# Reading an antibody interface with a phage tail assembly chaperone

The target is a tail assembly chaperone from an uncultured Caudovirales phage: MAIVYLEDGRLADQFVMGSEPYVLSDSLVMQPEDYALLTPEAIAAMKQARYDNWYAFITAPRPDPLPEDVSAGLPSEESSVVEV

The starting binder is an antibody Fv: VH: QVQLVQSGAEVKKPGSSVKVSCKASGGSSDRYNISWVRQAPGQGLEWMGWIFLTLGLTNYAQKFQGRVIITADESSNTAYMELNSLKSEDTAVYYCAKLPLGPDDSSGGPYYYEEDIWGQGTMVTVSS VL: DIVLTQTPLSLPVSLGDQASISCRSSQSLLNSNGYSYFHWYLQKPGQSPKLLIYKVSNRASGVPDRFSGSGSGTDFTLKISRVEAEDLGVYFCSQSVRGSRITFGAGTKLELK

Predicted starting complex, target first:
Amino acid sequence: MAIVYLEDGRLADQFVMGSEPYVLSDSLVMQPEDYALLTPEAIAAMKQARYDNWYAFITAPRPDPLPEDVSAGLPSEESSVVEV
Amino acid sequence: QVQLVQSGAEVKKPGSSVKVSCKASGGSSDRYNISWVRQAPGQGLEWMGWIFLTLGLTNYAQKFQGRVIITADESSNTAYMELNSLKSEDTAVYYCAKLPLGPDDSSGGPYYYEEDIWGQGTMVTVSS
Amino acid sequence: DIVLTQTPLSLPVSLGDQASISCRSSQSLLNSNGYSYFHWYLQKPGQSPKLLIYKVSNRASGVPDRFSGSGSGTDFTLKISRVEAEDLGVYFCSQSVRGSRITFGAGTKLELK
């Protein structure tokens, strides 16, 4: 467990969970004020929830093929080009 | 066609931190997995970690656990890599990349990519 | 983490030669689904790396058939049947076993004698 501060002032609470081959090295990122309001039990639950979500994601069954789409295409998300 | 565009070169002092951005454009998907890979001058490739942009799920390489933080802004399709407690041996080109991730055709899991996409690289120089 | 050991680290060749590069994994890369998530990349001088071979033996889009990959378990080989000038650069092996952290070999520089 390691607490570090990002350049923008947010707190990062770093953690490692699981065992090989399913090891998650992750972080909880939030405002320091919000972190200070959490109990140790709440923090542990948030970490467990991130592990469980990650594990479910990496082990999820492959989704079924989508049916033929006969509707109009959805708008793609627009993003700004980063200046080089 | 997806493109990855990174922020510009940085010069840093030991003990400080650096934050590199990687903007994905030309498409959007909850299946974006962005890896960060660095390469010291004349050296090989080191994988630092990955993030799935839309889910905010991260995993870090053991070597960088405790020093690297990878975050994302889904609204702008941008990933960030912040490396703290910089040392001279952190001098390297830092790439963001979409890399093949394990297929799931019999066990489930994330979609497999058969292609790769690399950003242009960001030189970070750490000197006193 | 899974360690990938490449040999040789430098491979001097003449154009038209055959070339062979080996990569050994510290543990088996064979998944329960029968696949090995083992890949080869080529980094040409002054460029970002680029996927060459995925899942042991599958050529990425645009990769000529003079490149072939083989192997299983812990031992993997990249072969080039007739080296051309455009093939020069550094070759990296990599693994992306599901749920595992990605790792790279140290690289093999393919260069002219």

Every structure and outcome here comes from computation, and none from experiment. Binder residues are marked heavy or light and numbered sequentially along each chain.

The site has two main parts. A target helix presents W54, F57 and I58 to the heavy CDR loops, while target strands, including V23 to S27, meet CDR-H2, the heavy framework and CDR-L3. Each candidate is made from and compared with the reference, the best design so far.

## CDR-H2 and CDR-H3

Heavy T58 hydrogen-bonds to target D26, and heavy P110 rests against target F57 and I58. Do heavy T58->N and P110->I improve binding?

Prediction: No, the candidate binds worse. It has no reliable pose, so neither substitution can be singled out.

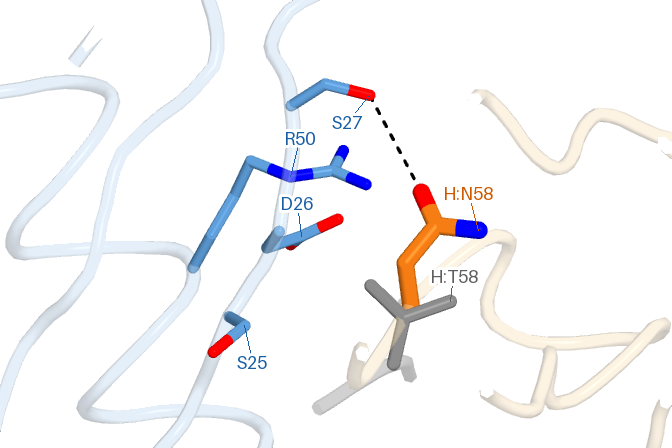
Heavy T58->N near target D26 and R50, with the old side chain gray, the new one orange and target residues blue. Here and below, any dashes link polar atoms that lie close in one sampled model; the discussion ignores those that don't recur across predictions.

What happens with heavy S28->Y, T58->E and D105->Y? Of the original residues, only T58 has a steady contact, with target D26.

Prediction: Binding is impaired, and the pose is uncertain. Glutamate might repel target D26, though the tyrosines could also contribute.

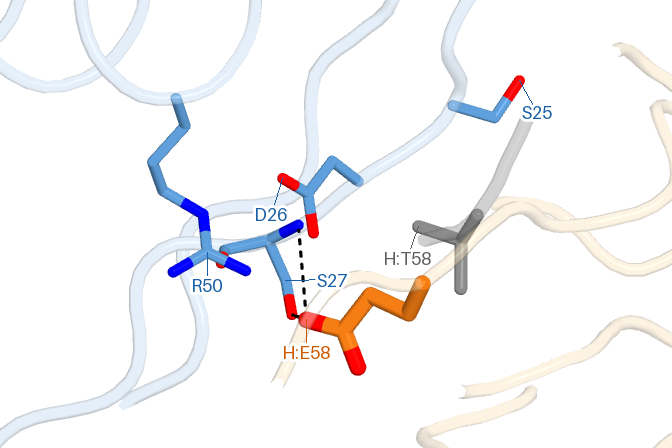
Heavy T58->E near target S25, D26, S27 and R50.

Heavy L55 lies against target F57. Does binding go down after heavy L55->S?

Prediction: Yes, it goes down. No dependable pose emerges, but a small polar serine probably covers the aromatic ring less well than leucine.

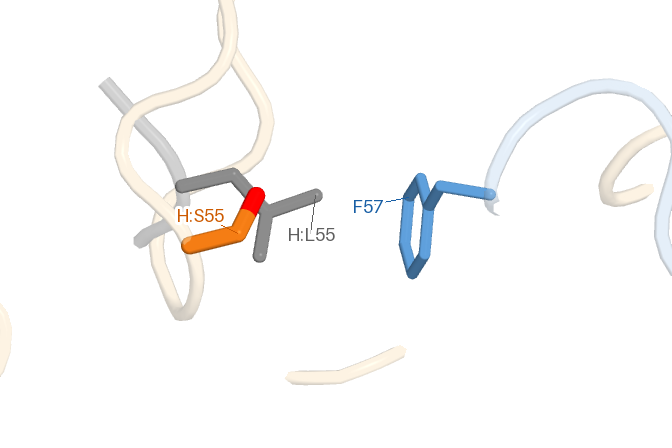
Heavy L55->S beside target F57.

Heavy Y111 only grazes target R62 and P63. Does heavy Y111->L gain or lose affinity?

Prediction: Neither; affinity is about the same, and the reference stays. The pose shifts and leucine finds no steady partner, suggesting that those glancing contacts contribute little.

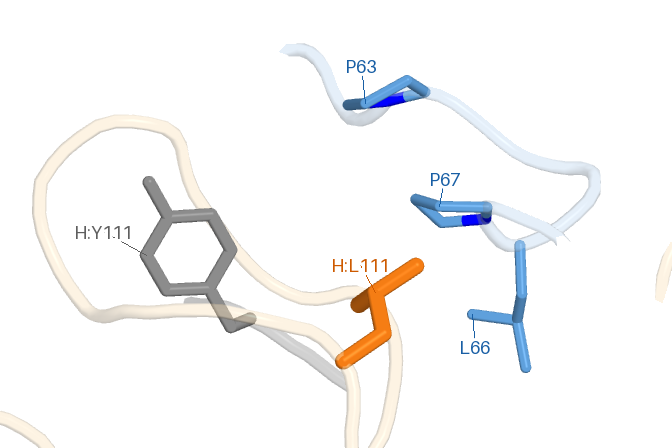
Heavy Y111->L with target P63, L66 and P67, the old binder overlaid on the new pose.

The backbone of heavy G56 hydrogen-bonds to target R50. Does heavy G56->N leave binding intact?

Prediction: Yes, and improves it, making this the reference. The backbone bond persists in a shifted pose, while light R101 loses its bond to target S25. These contacts do not explain the gain.

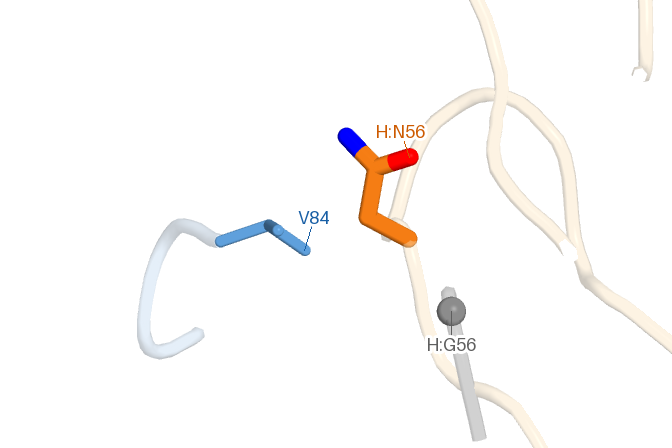
Heavy G56->N with target V84.

Heavy L57 sits against target W54 and F57, and heavy Y111 now meets target F57 and R62. Which way do heavy L57->H and Y111->I move affinity?

Prediction: Sharply downward, with no reliable pose. Polar histidine may suit the aromatic patch poorly, although its effect cannot be separated from losing the tyrosine.

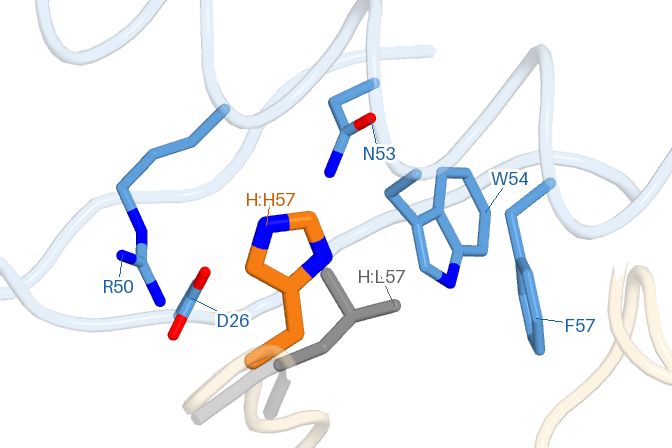
Heavy L57->H near target N53, W54 and F57.

Do heavy L57->Y and P110->Q strengthen binding? The leucine touches target W54 and F57; the proline touches target F57 and I58, with a backbone bond to R62.

Prediction: No, binding is much weaker, and the pose is unresolved. Both substitutions add polarity against a hydrophobic surface, a plausible cost.

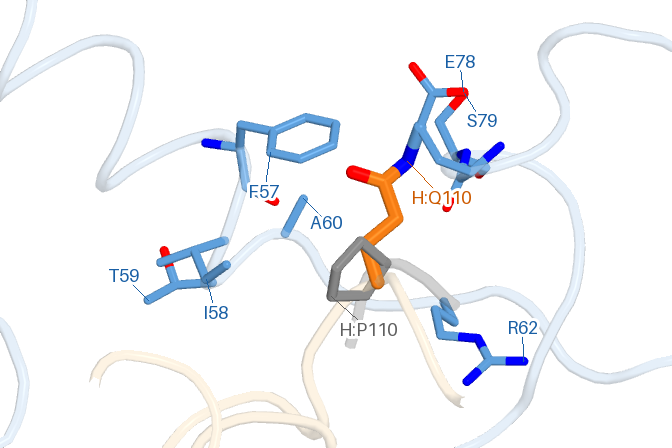
Heavy P110->Q near target F57, I58 and R62.

Heavy L55 and L57 share target F57, and the latter also reaches target W54. How does binding respond to heavy L55->V with L57->F?

Prediction: It is impaired. Valine keeps its contact and phenylalanine spreads across target R50, N53, W54 and F57, but the pose moves and heavy Y60 loses its bond to target S27. Extra bulk may disturb the neighbouring strand contacts.

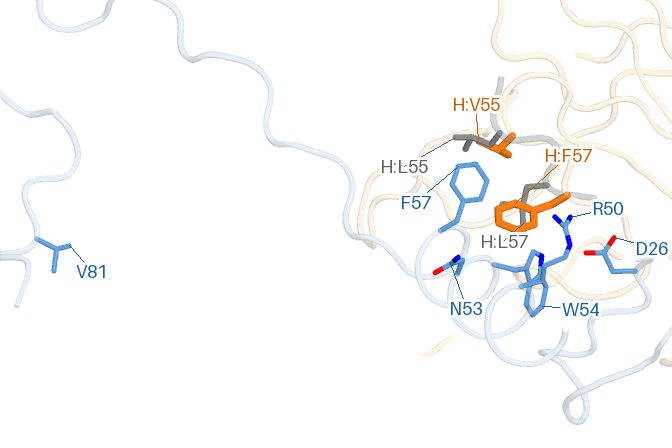
Heavy L55->V and L57->F near target R50, N53, W54 and F57.

Heavy N59 touches target L24 and hydrogen-bonds to the backbone of S25. Does binding fall with heavy N59->D?

Prediction: Yes, steeply, leaving no trustworthy pose. Aspartate has a similar shape but is charged and lacks the amide's hydrogen-bond donor, which the target backbone may need.

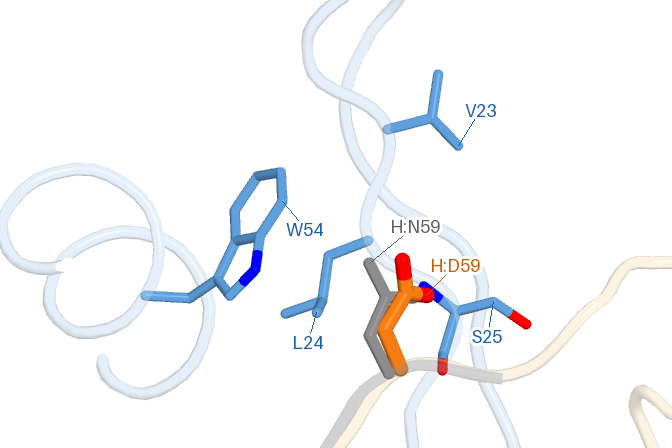
Heavy N59->D overlaid on the earlier pose, with target V23, L24, S25 and W54.

## The light loops and their heavy neighbours

Light G99, in CDR-L3, has no steady target contact. Does light G99->P gain or lose affinity?

Prediction: It gains affinity and joins the reference. Proline meets target I58 in an adjusted pose, and its ring may also stiffen the loop.

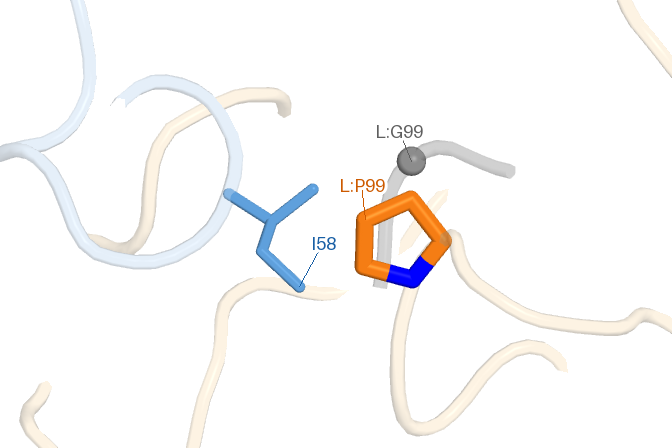
Light G99->P beside target I58.

Does binding survive heavy G27->Y, L57->P and N59->Y? G27 has no steady partner, L57 touches target N53, W54 and F57, and N59 holds target L24 and S25.

Prediction: No, it is severely impaired. In the shifted pose, heavy Y27 stays free and heavy Y59 engages target V23 to S25, but proline retains only target W54. Reduced coverage of the helix may outweigh the added strand contacts.

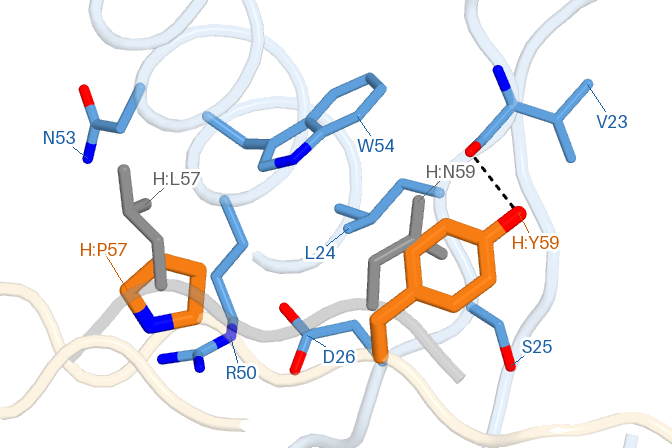
Heavy N59->Y and L57->P near target V23, L24, S25 and W54.

Neither light N31 nor light V97 contacts the target steadily. In which direction do light N31->D and V97->T shift affinity?

Prediction: Upward, and both are carried forward. Aspartate brushes target R62, perhaps attracted by its charge, while threonine has no steady partner. As the pose shifts, light R98 gains target I58, and light R101 trades a salt bridge with target E20 for a bond to the V23 backbone. Either substitution could be responsible.

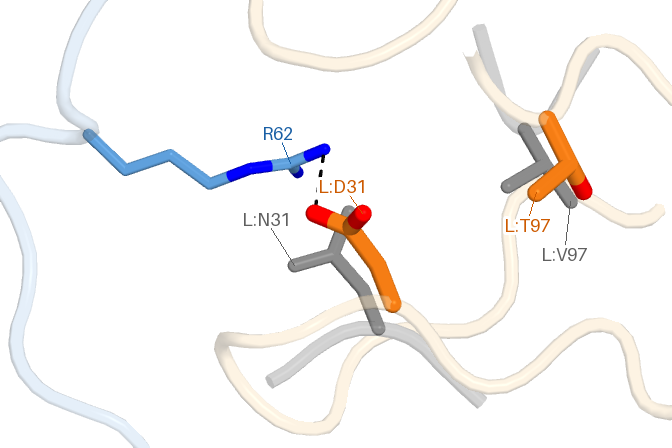
Light N31->D and V97->T with target R62, the old binder overlaid on the new pose.

Light P99 now nestles against target P21 and Y22. Does light P99->A bind better?

Prediction: No, far worse. Alanine only skims target P21, W54 and I58, and the altered pose loses the salt bridge from heavy K19 to target D8. Proline's ring probably supplies both packing and loop shape.

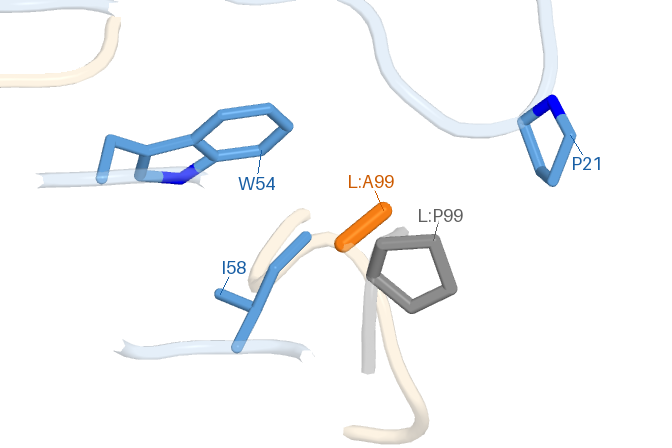
Light P99->A with target P21, W54 and I58, the old binder overlaid on the new pose.

Heavy L57 currently contacts target N53 and F57. What does heavy L57->A do to binding?

Prediction: It greatly impairs it. Alanine just grazes target D26 and R50, and heavy W50 loses target F57 as the binder moves. This lone substitution suggests that leucine's bulk helps seat CDR-H2 on the helix.

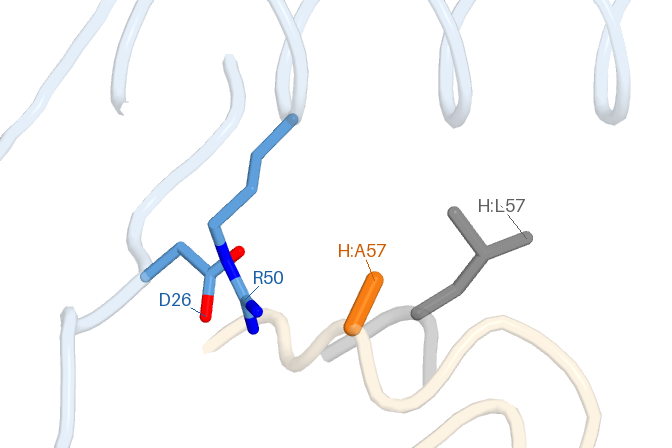
Heavy L57->A with target D26 and R50, the old binder overlaid on the new pose.

Light D31 brushes target R62, and light P99 meets target P21 and Y22. Does binding drop with the reversions light D31->N and P99->G?

Prediction: Yes, it drops. Neither restored residue holds a contact, and light R98 and R101 let go of target I58 and V23, respectively. A more flexible CDR-L3 is one possible cause.

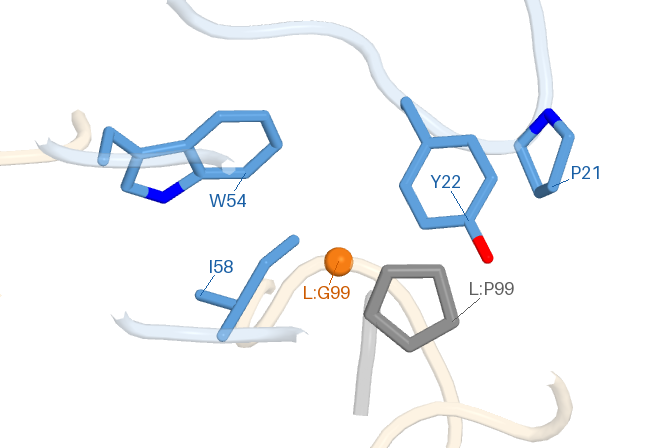
Light P99->G near target P21, Y22, W54 and I58.

Is affinity gained or lost with heavy N56->Q, light Y35->M and light P99->F? The old residues respectively make a backbone bond to target R50, graze target D64, and touch target P21 and Y22.

Prediction: It is lost. Glutamine keeps the backbone bond, methionine has no steady contact, and phenylalanine meets target I58 instead. Removing proline's constraint may matter, but is not isolated here.

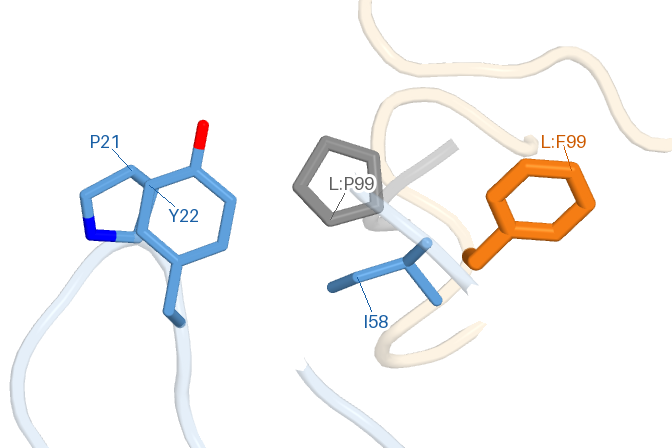
Light P99->F near target P21, Y22 and I58.

## Around target R62 and R50

Heavy P103 grazes target R62, light Y37 lies against it, and light S32 has no steady partner. Do heavy P103->L, light S32->R and light Y37->R preserve binding?

Prediction: No, they impair it. Leucine reaches target F57 and I58, but heavy W50 loses target F57, and neither arginine finds a lasting contact. Positive charge near target R62 may be unfavourable.

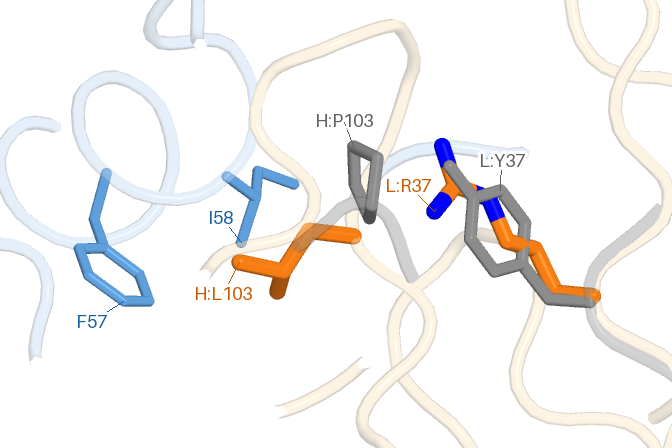
Heavy P103->L and light Y37->R with target F57 and I58, the old binder overlaid on the new pose.

Heavy T58 now hydrogen-bonds to target D26 and R50, while heavy G102 and S106 skim target R62 and F57, respectively. Where do heavy T58->S, G102->T and S106->P take affinity?

Prediction: Upward, and this candidate becomes the reference. Serine keeps both bonds, the other new residues have no steady contacts, and heavy Y60 settles against target S27. Loop shape may contribute, but no single substitution can be credited.

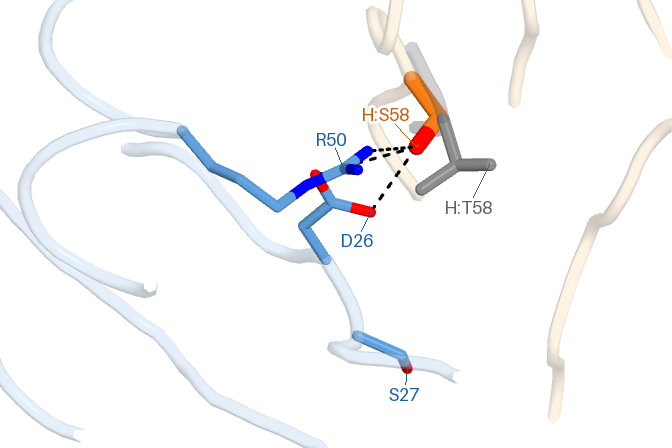
Heavy T58->S near target D26, S27 and R50.

## The whole interface

The best design carries heavy G56->N, T58->S, G102->T and S106->P with light N31->D, V97->T and G99->P. Its interface is confidently modelled, and it is predicted to bind far better than the start: VH: QVQLVQSGAEVKKPGSSVKVSCKASGGSSDRYNISWVRQAPGQGLEWMGWIFLTLNLSNYAQKFQGRVIITADESSNTAYMELNSLKSEDTAVYYCAKLPLTPDDPSGGPYYYEEDIWGQGTMVTVSS VL: DIVLTQTPLSLPVSLGDQASISCRSSQSLLDSNGYSYFHWYLQKPGQSPKLLIYKVSNRASGVPDRFSGSGSGTDFTLKISRVEAEDLGVYFCSQSTRPSRITFGAGTKLELK

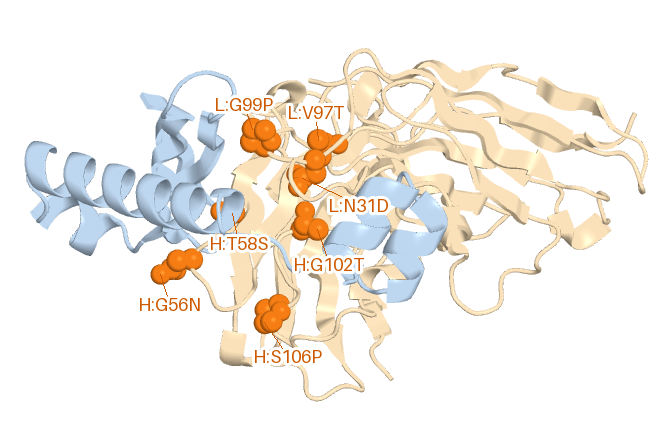
The final complex, target pale blue and binder pale orange, with changed side chains as orange spheres.

At the target helix, the predictions favor hydrophobic cover for W54 and F57, supplied by heavy W50, F52 and L57. Leucine is preferred at heavy 57, where every candidate with a replacement fares worse, and serine is best avoided at heavy 55.

Along the strands, they favor a small hydroxyl side chain at heavy 58 and a neutral amide at heavy 59, beside the backbone pairing of heavy Y60 with target S25. Asparagine is favored at heavy 56, for unclear reasons.

In the light chain, they favor proline at 99, against target P21 and Y22. More tentatively, because these changes come in groups, they favor keeping light D31 with T97 and avoiding added arginines around target R62.